A nanobody against a STAS/SEC14 domain-containing protein

The target was a STAS/SEC14 domain-containing protein from Chloroflexota, possibly a single domain of a larger chain, and the binder was a nanobody of 112 residues.

Target sequence: MVIRPLEIQNAYATYDETTRIVHVTYRGSLDSEVSSAVYEWLNRLIEMVGAEAIFGQIWDFRNVDQFMPDNLQDARKNSRIMNLKQNTGRFPVAMIVKDYYQEEILRGPMKNVPENTRKAIVHSTKDGLAFLQRWHIDNAPESE

Starting nanobody: EVQLVESGGGLVQAGGSLRLSCVASGITLGNGLNAWYRQPPGNERDWVATIIGGYTFYADSVKGRFTVSRDNAKNTLYLQMNSLEPEDTATYYCWDFLGRIWGQGTLVTVSS

The predicted pose of the binder on its target:
């Protein structure tokens, strides 16, 4: 069963069944309400298709104008809860940022996460895809 | 039944060119993730190139010489190999992530 895209004012999230990539795009003001909606949608997707069906995630922050202060704490909490419940160590995540300011804001959520090697901050969709496919190359089983 | 069938391999002199094809049946390649790997004689399978959506990625050893592409009307993945070197000698395999399937391979031999 295919989960419907999340379409709200400041976020769009979808799962591409061909590439098996989750795409999350934020825009405008990113607050806890927006972030929680995306994580709720993502948790439902993972429960429906399983972590093994996900090649990776692309999170695009380039059109975010403002990161609201409460959002960082809630996003970190939601990510930790999802990781404990959903076995998310089976796929890589790339976060696309437009500048150093966004990179610094996002670096905090990655700081003490055991799976740092499966998450990356990048500056373009192409670099995000490069990271995702490299992760699978480095973690692929031996030739069968 | 899902199959990937490589063709276009053969013997070529150093500096030459070959175009490999990988025809898919039972599965649609579409905009998915497809890759070329190669296995040199007596060695493990090495990654060569990846295409996903409209993006392409290459191993450093082949960058600038090889081009991966896909023709969705023919459900076929291609690898254009130019300026071939003896070190490119290998059996070349295509891979489809969605189907988790390899082809049977096509042998490329590059002579000095």
């Amino acid at each position: 069963m295919v989960i419907r895209p999340l379409e709200i004012q400041n976020a769009y999230a979808t799962y591409d069944e061909t590439t098996r990539i989750v795409h999350v795009t934020y825009r405008g003001s990113l607050d806890s309400e927006v972030s929680s909606a995306v994580y709720e949608w993502l948790n439902r997707l993972i429960e429906m298709v399983g972590a093994e069906a996900i090649f990776g995630q692309i999170w695009d922050f380039r059109n975010v104008d403002q990161f609201m202060p409460d959002n960082l704490q809630d996003a970190r909490k939601n990510s930790r809860i999802m990781n404990l419940k959903q076995n998310t160590g089976r796929f890589p995540v790339a976060m696309i940022v437009k500048d150093y300011y966004q990179e610094e804001i996002l670096r905090g959520p990655m700081k003490n996460v055991p799976e740092n090697t499966r998450k990356a901050i990048v500056h373009s969709t192409k670099d995000g895809l490069a990271f995702l496919q490299r992760w699978h190359i480095d973690n692929a089983p031996e030739s069968e | 039944e899902v199959q990937l069938v490589e063709s276009g391999g053969g013997l070529v002199q150093a500096g030459g060119s070959l175009r490999l094809s990988c025809v898919a049946s039972g599965i649609t390649l579409g905009n998915g993730l497809n890759a070329w790997y190669r296995q040199p004689p007596g060695n493990e399978r090495d990654w060569v190139a990846t295409i996903i959506g409209g993006y392409t990625f290459y191993a450093d050893s082949v960058k600038g010489r090889f081009t991966v592409s896909r023709d969705n009307a023919k459900n076929t993945l291609y690898l254009q190999m130019n300026s071939l070197e003896p070190e490119d000698t290998a059996t070349y395999y295509c891979w489809d992530f969605l189907g988790r399937i390899w082809g049977q391979g096509t042998l490329v031999t590059v002579s000095s």

The target's site combined a helical face, from Thr125 to Ile137, with two neighboring stretches: Thr18 to Ile21, running from a loop into a strand, and Glu52 to Phe55, running from a helix into a loop. Residues are numbered sequentially along each chain, not by an antibody scheme. All structures and binding outcomes were computed, and none was measured. Each mutant was built on the best design so far, called the working design, and compared with it.

The first mutant was T50R, in CDR2, where Thr50 packed against the target's Gln133 and hydrogen-bonded to it. The change was predicted to make binding far weaker. No reliable pose emerged, perhaps because a long, charged arginine could not fit where the small threonine had sat.

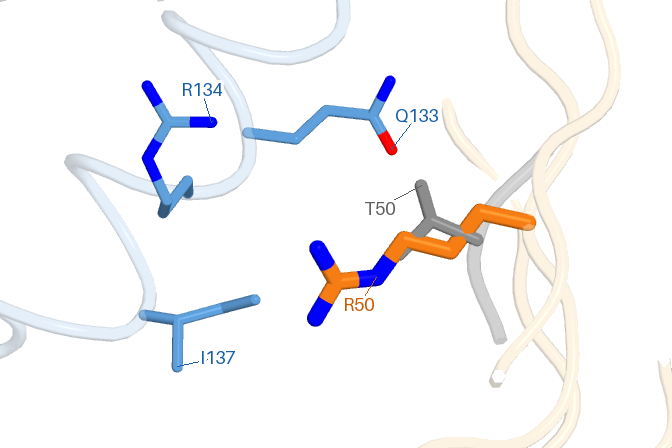
T50R near the target's Gln133, Arg134 and Ile137, with the old side chain in gray, the new one in orange and target residues in blue. Each close-up shows one of several predicted models, with close polar atoms joined by dashes; the description keeps to bonds found in a majority of the models.

In T56S+L98V, CDR2's Thr56 had only grazed the target's Lys126, while CDR3's Leu98 lay against its Arg20. In simulations, this mutant was predicted to bind more favorably, and it became the working design. Ser56 made no lasting contact and Val98 still lay against Arg20, so the contacts did not explain the gain.

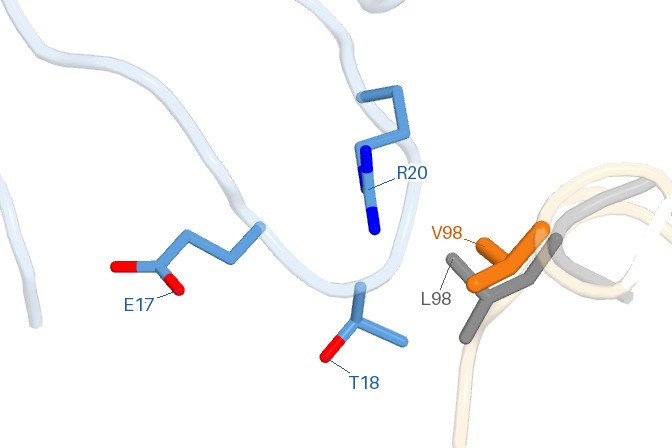
L98V beside the target's Glu17, Thr18 and Arg20.

L29Y+F57Y replaced a CDR1 leucine that brushed the target's Thr18 and a CDR2 phenylalanine that rested on its Lys126, Leu129, Ala130 and Gln133. The pair appeared to hurt predicted binding and was dropped. Tyr29 still only brushed Thr18, while Tyr57 traded packing on Lys126 for a hydrogen bond to its backbone. That bond may not have repaid the cost of taking a hydroxyl out of water, though either change could have been responsible.

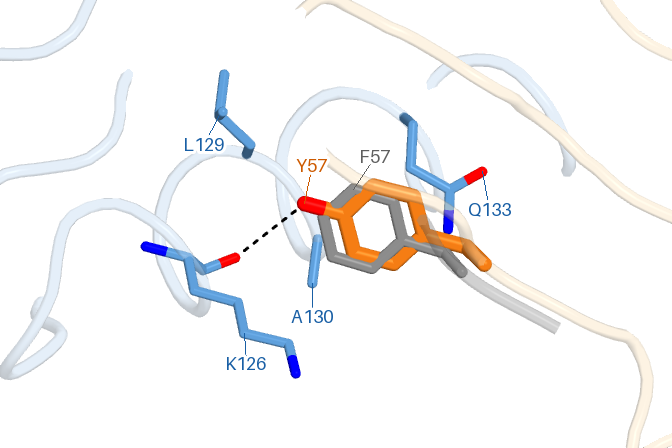
F57Y with the target's Lys126, Leu129, Ala130 and Gln133.

F57L changed the same helix-facing phenylalanine on its own. Binding was expected to be far weaker. Leu57 kept Lys126, Leu129 and Ala130 but missed Gln133; elsewhere, the binder's Ile52 gained the target's Ile21, and its Trp102 lost Ser143. A nonpolar side chain was evidently not enough, and the ring's breadth probably mattered.

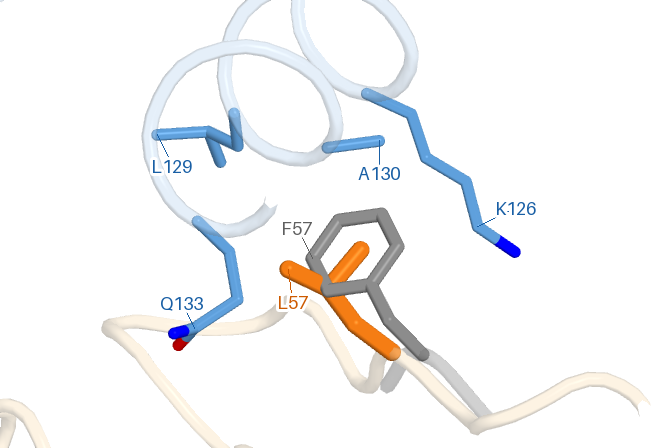
F57L with the target's Lys126, Leu129, Ala130 and Gln133.

N31H+G32Y altered CDR1 residues that lightly touched the target's Thr18 and Thr19. The mutant was modelled as binding about as favorably as the working design, which was retained. His31 grazed Arg20, and Tyr32 packed on Thr18, Thr19, Arg20 and Phe55. The binder's Phe97 shifted from Arg20 toward Ile54 and His136 and its Ile52 reached Gln133, but Leu33 lost Phe55 and Thr50 lost its hydrogen bond. Gains and losses seemingly cancelled.

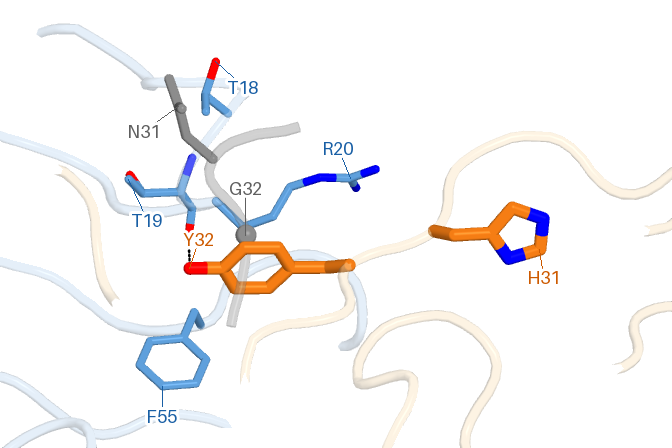
N31H+G32Y with the target's Thr18, Thr19, Arg20 and Phe55, the old binder laid onto the new pose.

G32S+T50Y replaced the glycine near the target's Thr18 and Thr19 and the threonine bonded to its Gln133. In the prediction, the pair seemed to hurt binding badly. The nanobody could not be placed with confidence, consistent with crowding at position 50, although the serine was not tested separately.

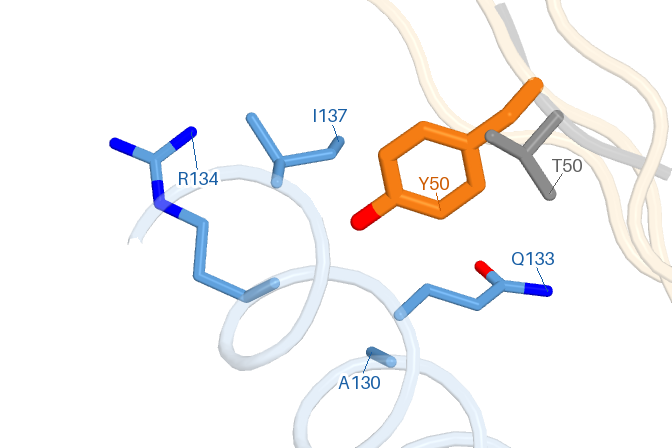
T50Y near the target's Ala130, Gln133, Arg134 and Ile137.

G32D+T50F changed the same glycine and the same partner of Gln133. It was predicted to weaken binding greatly, and again no dependable complex formed. The aspartate may have contributed, but arginine, tyrosine and phenylalanine at position 50 shared bulk and the loss of threonine's closely held hydroxyl, suggesting a common cause.

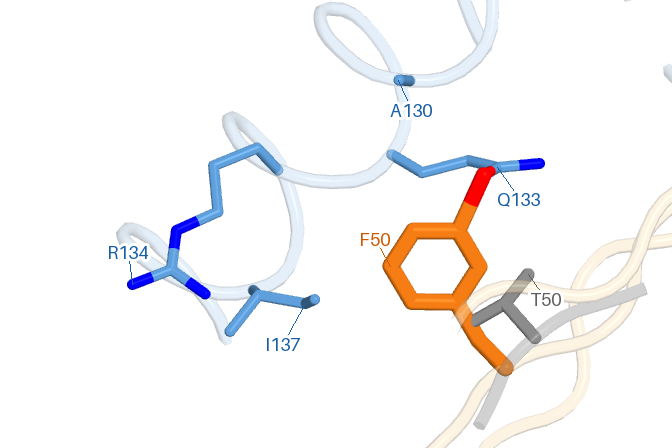
T50F near the target's Ala130, Gln133, Arg134 and Ile137.

In L29V+Y55L, Leu29 had skimmed the target's Thr18, and CDR2's Tyr55 had leaned on its Lys126 and Leu129. The mutant was computed to bind less favorably and was set aside. Val29 made no persistent contact, while Leu55 kept the tyrosine's partners. The binder's Asn31 gained Thr18 and Phe97 exchanged Arg20 for His136, but Trp47 lost Gln133 and Phe57 lost Lys126. Removing the ring may have loosened the neighboring packing on the helix.

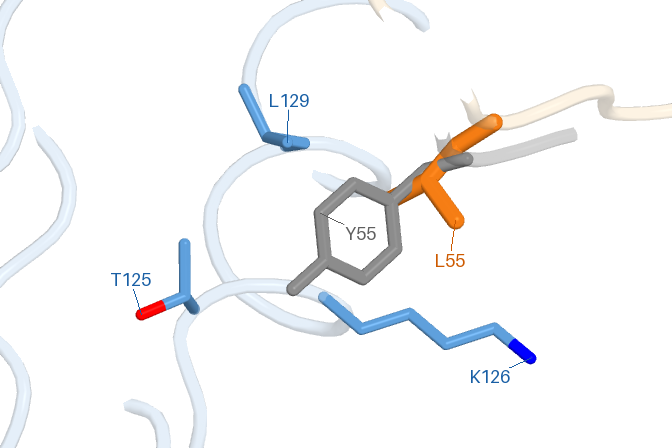
Y55L with the target's Thr125, Lys126 and Leu129.

F57Y+F97G changed the ring on the target's helix together with a CDR3 ring that packed on its Arg20 and Phe55. By computation, this seemed to harm binding severely, and the pose became uncertain. The earlier Tyr57 mutant had kept a pose, so removing the side chain at 97 was the likelier cause.

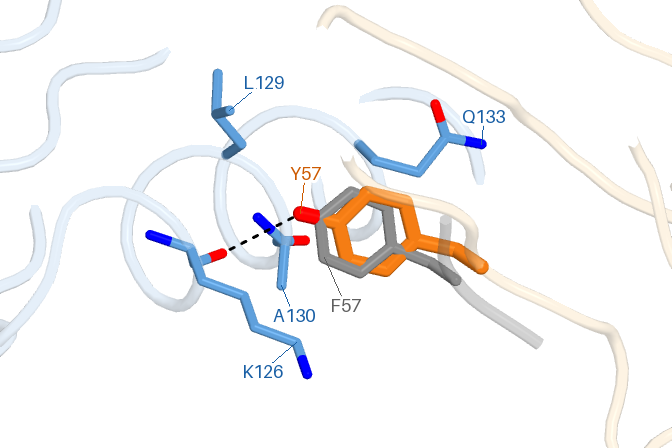
F57Y near the target's Lys126, Leu129, Ala130 and Gln133.

F57R put arginine in place of the ring covering the target's Lys126, Leu129, Ala130 and Gln133. Predicted binding was far weaker, with no trustworthy pose. A flexible, positive side chain was probably a poor match for a largely nonpolar patch bordered by Lys126 and Arg134.

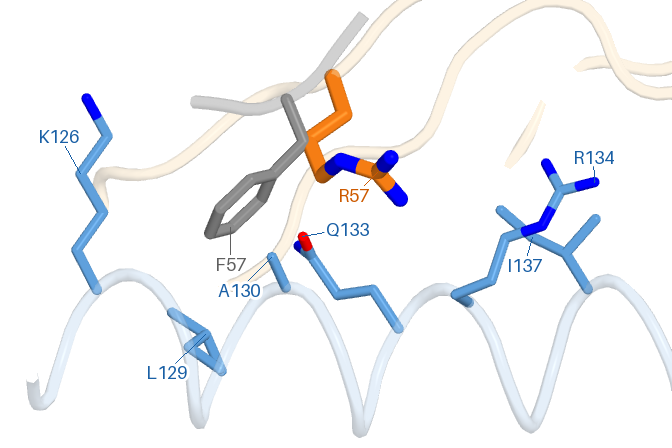
F57R near the target's Lys126, Leu129, Ala130, Gln133, Arg134 and Ile137.

F97W enlarged the CDR3 ring lying against the target's Arg20 and Phe55. In the modelled complex, the mutant was predicted to bind more favorably, and it became the working design. Trp97 kept those partners and added Ile54 and His136, although the binder's Trp47 lost Gln133. The broader indole probably filled the space between these stretches of the target more completely.

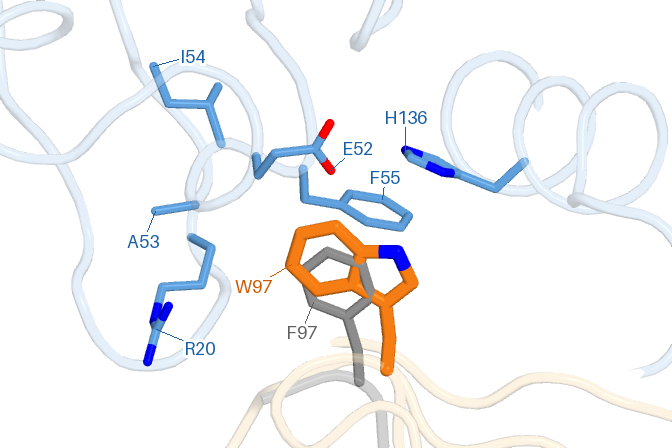
F97W with the target's Arg20, Glu52, Ala53, Ile54, Phe55 and His136.

V98L+R100I restored leucine in place of the valine against the target's Arg20 and replaced a CDR3 arginine hydrogen-bonded to the backbone of its Glu52. The pair looked very damaging to predicted binding. Leu98 still met Arg20, but Ile100 made no stable contact. The binder's Trp97 lost Ile54 and Ile52 lost Phe55, while Trp47 gained Gln133 and Tyr55 gained Thr125. Isoleucine's side chain cannot hydrogen-bond, which plausibly freed this edge of the interface, though undoing L98V may also have cost something.

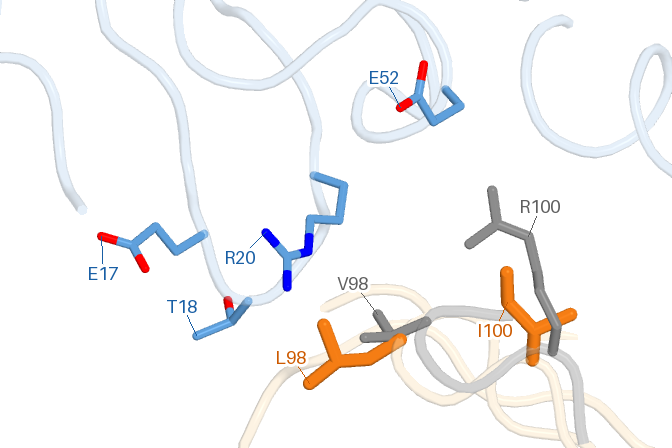
V98L+R100I with the target's Glu17, Thr18, Arg20 and Glu52.

G30N+L33P changed CDR1 at a glycine with no regular partner and a leucine resting on the target's Phe55. It was expected to tighten binding and became the working design. Asn30 packed on Thr18, and Pro33 on Thr19 as well as Phe55; the binder's Trp47 regained Gln133, and Trp97 reached Ala53. Losing a glycine and gaining a proline both restrict a backbone, so the loop may have been steadied, but neither change could be credited alone.

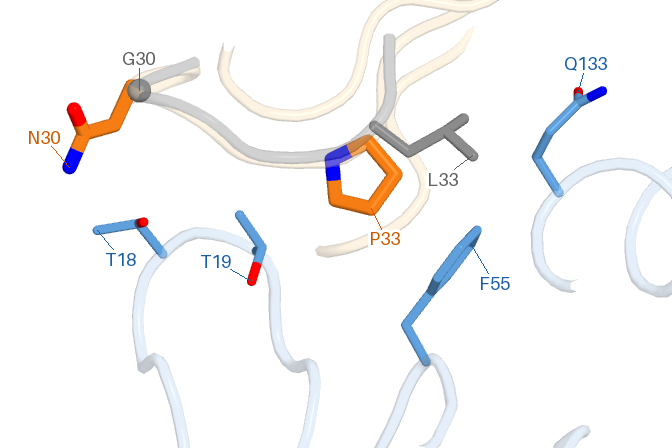
G30N+L33P with the target's Thr18, Thr19, Phe55 and Gln133.

Y55L+W97G removed the tyrosine on the target's Lys126 and Leu129 and the tryptophan among its Arg20, Ala53, Ile54, Phe55 and His136. In simulations, the mutant was predicted to bind far less favorably and had no convincing pose. Leu55 had previously been compatible with a pose, whereas both Gly97 mutants lacked one, pointing to the CDR3 ring as an anchor.

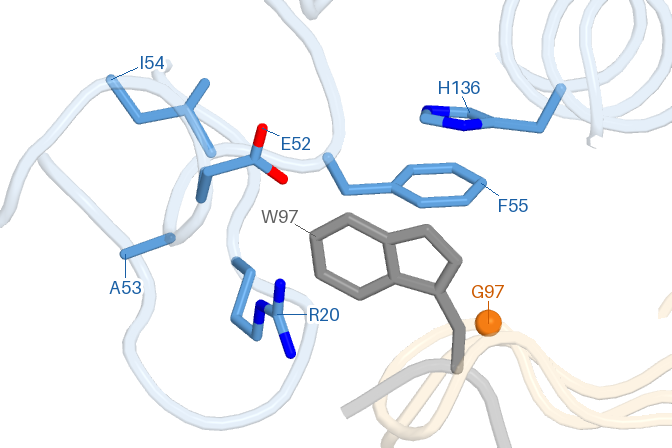
W97G near the target's Arg20, Glu52, Ala53, Ile54, Phe55 and His136.

G32S+V98I altered the glycine skimming the target's Thr18 and Thr19 and the valine on its Arg20. The pair seemed roughly neutral for predicted binding and was not kept. Ser32 formed a backbone-to-backbone hydrogen bond with Thr18, and Ile98 stayed on Arg20. The binder's Asn31 took over Thr18 from Asn30, and Trp97 lost Ala53, so contacts were mostly exchanged. The tolerance of Ser32 here further implicated Tyr50 in the result for G32S+T50Y.

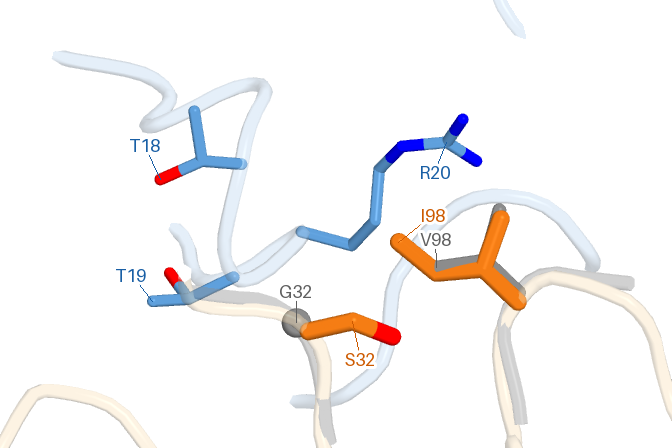
G32S+V98I with the target's Thr18, Thr19 and Arg20.

I52Y+G53S changed CDR2 at an isoleucine packed on the target's Thr19 and Phe55 and a glycine just touching Thr19. It was predicted to make binding far weaker. Tyr52 left Thr19, packed on Ile21, Phe55, Leu129 and Gln133, and hydrogen-bonded to the Leu129 backbone. Ser53 grazed Thr19 and Leu129, and the binder's Phe57 lost Lys126. The added contacts did not explain the decline; crowding by the ring or strain from replacing glycine might have.

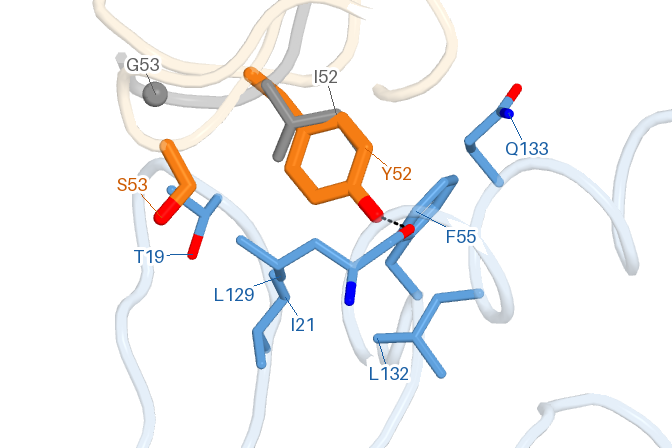
I52Y+G53S with the target's Thr19, Ile21, Phe55, Leu129, Leu132 and Gln133.

The best design overall carried G30N+L33P+T56S+F97W+L98V. It was predicted to bind far better than the starting nanobody, with a confidently modelled interface.

Final nanobody: EVQLVESGGGLVQAGGSLRLSCVASGITLNNGPNAWYRQPPGNERDWVATIIGGYSFYADSVKGRFTVSRDNAKNTLYLQMNSLEPEDTATYYCWDWVGRIWGQGTLVTVSS

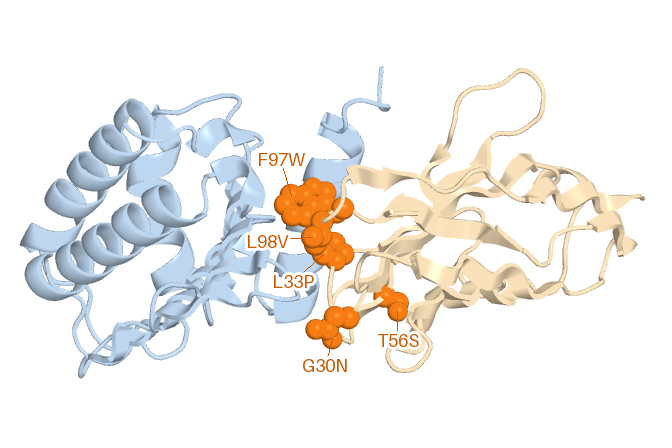
The final complex, with the target in pale blue, the binder in pale orange and side chains that differ from the start as orange spheres.

The predictions favored a binder with an aromatic anchor on each side of the site: tryptophan at 97, among the target's Arg20, Ala53, Ile54, Phe55 and His136, and phenylalanine at 57, on the helix from Lys126 to Gln133. They also favored keeping a small hydrogen-bonding threonine at 50 against Gln133, with the binder's Tyr55 and framework Trp47 along the same helix. On the evidence of paired changes, they preferred a compact isoleucine at 52, asparagine at 30 and proline at 33 facing the target's Thr18, Thr19 and Phe55, a small branched residue at 98 on Arg20, and arginine at 100 to reach the Glu52 backbone.

The predictions argued against bulk at 50, leucine or arginine at 57, and glycine at 97, and more tentatively against tyrosine at 52 or 57, leucine at 55 and isoleucine at 100. New contacts tended to accompany better predicted binding only when the existing ones were largely preserved.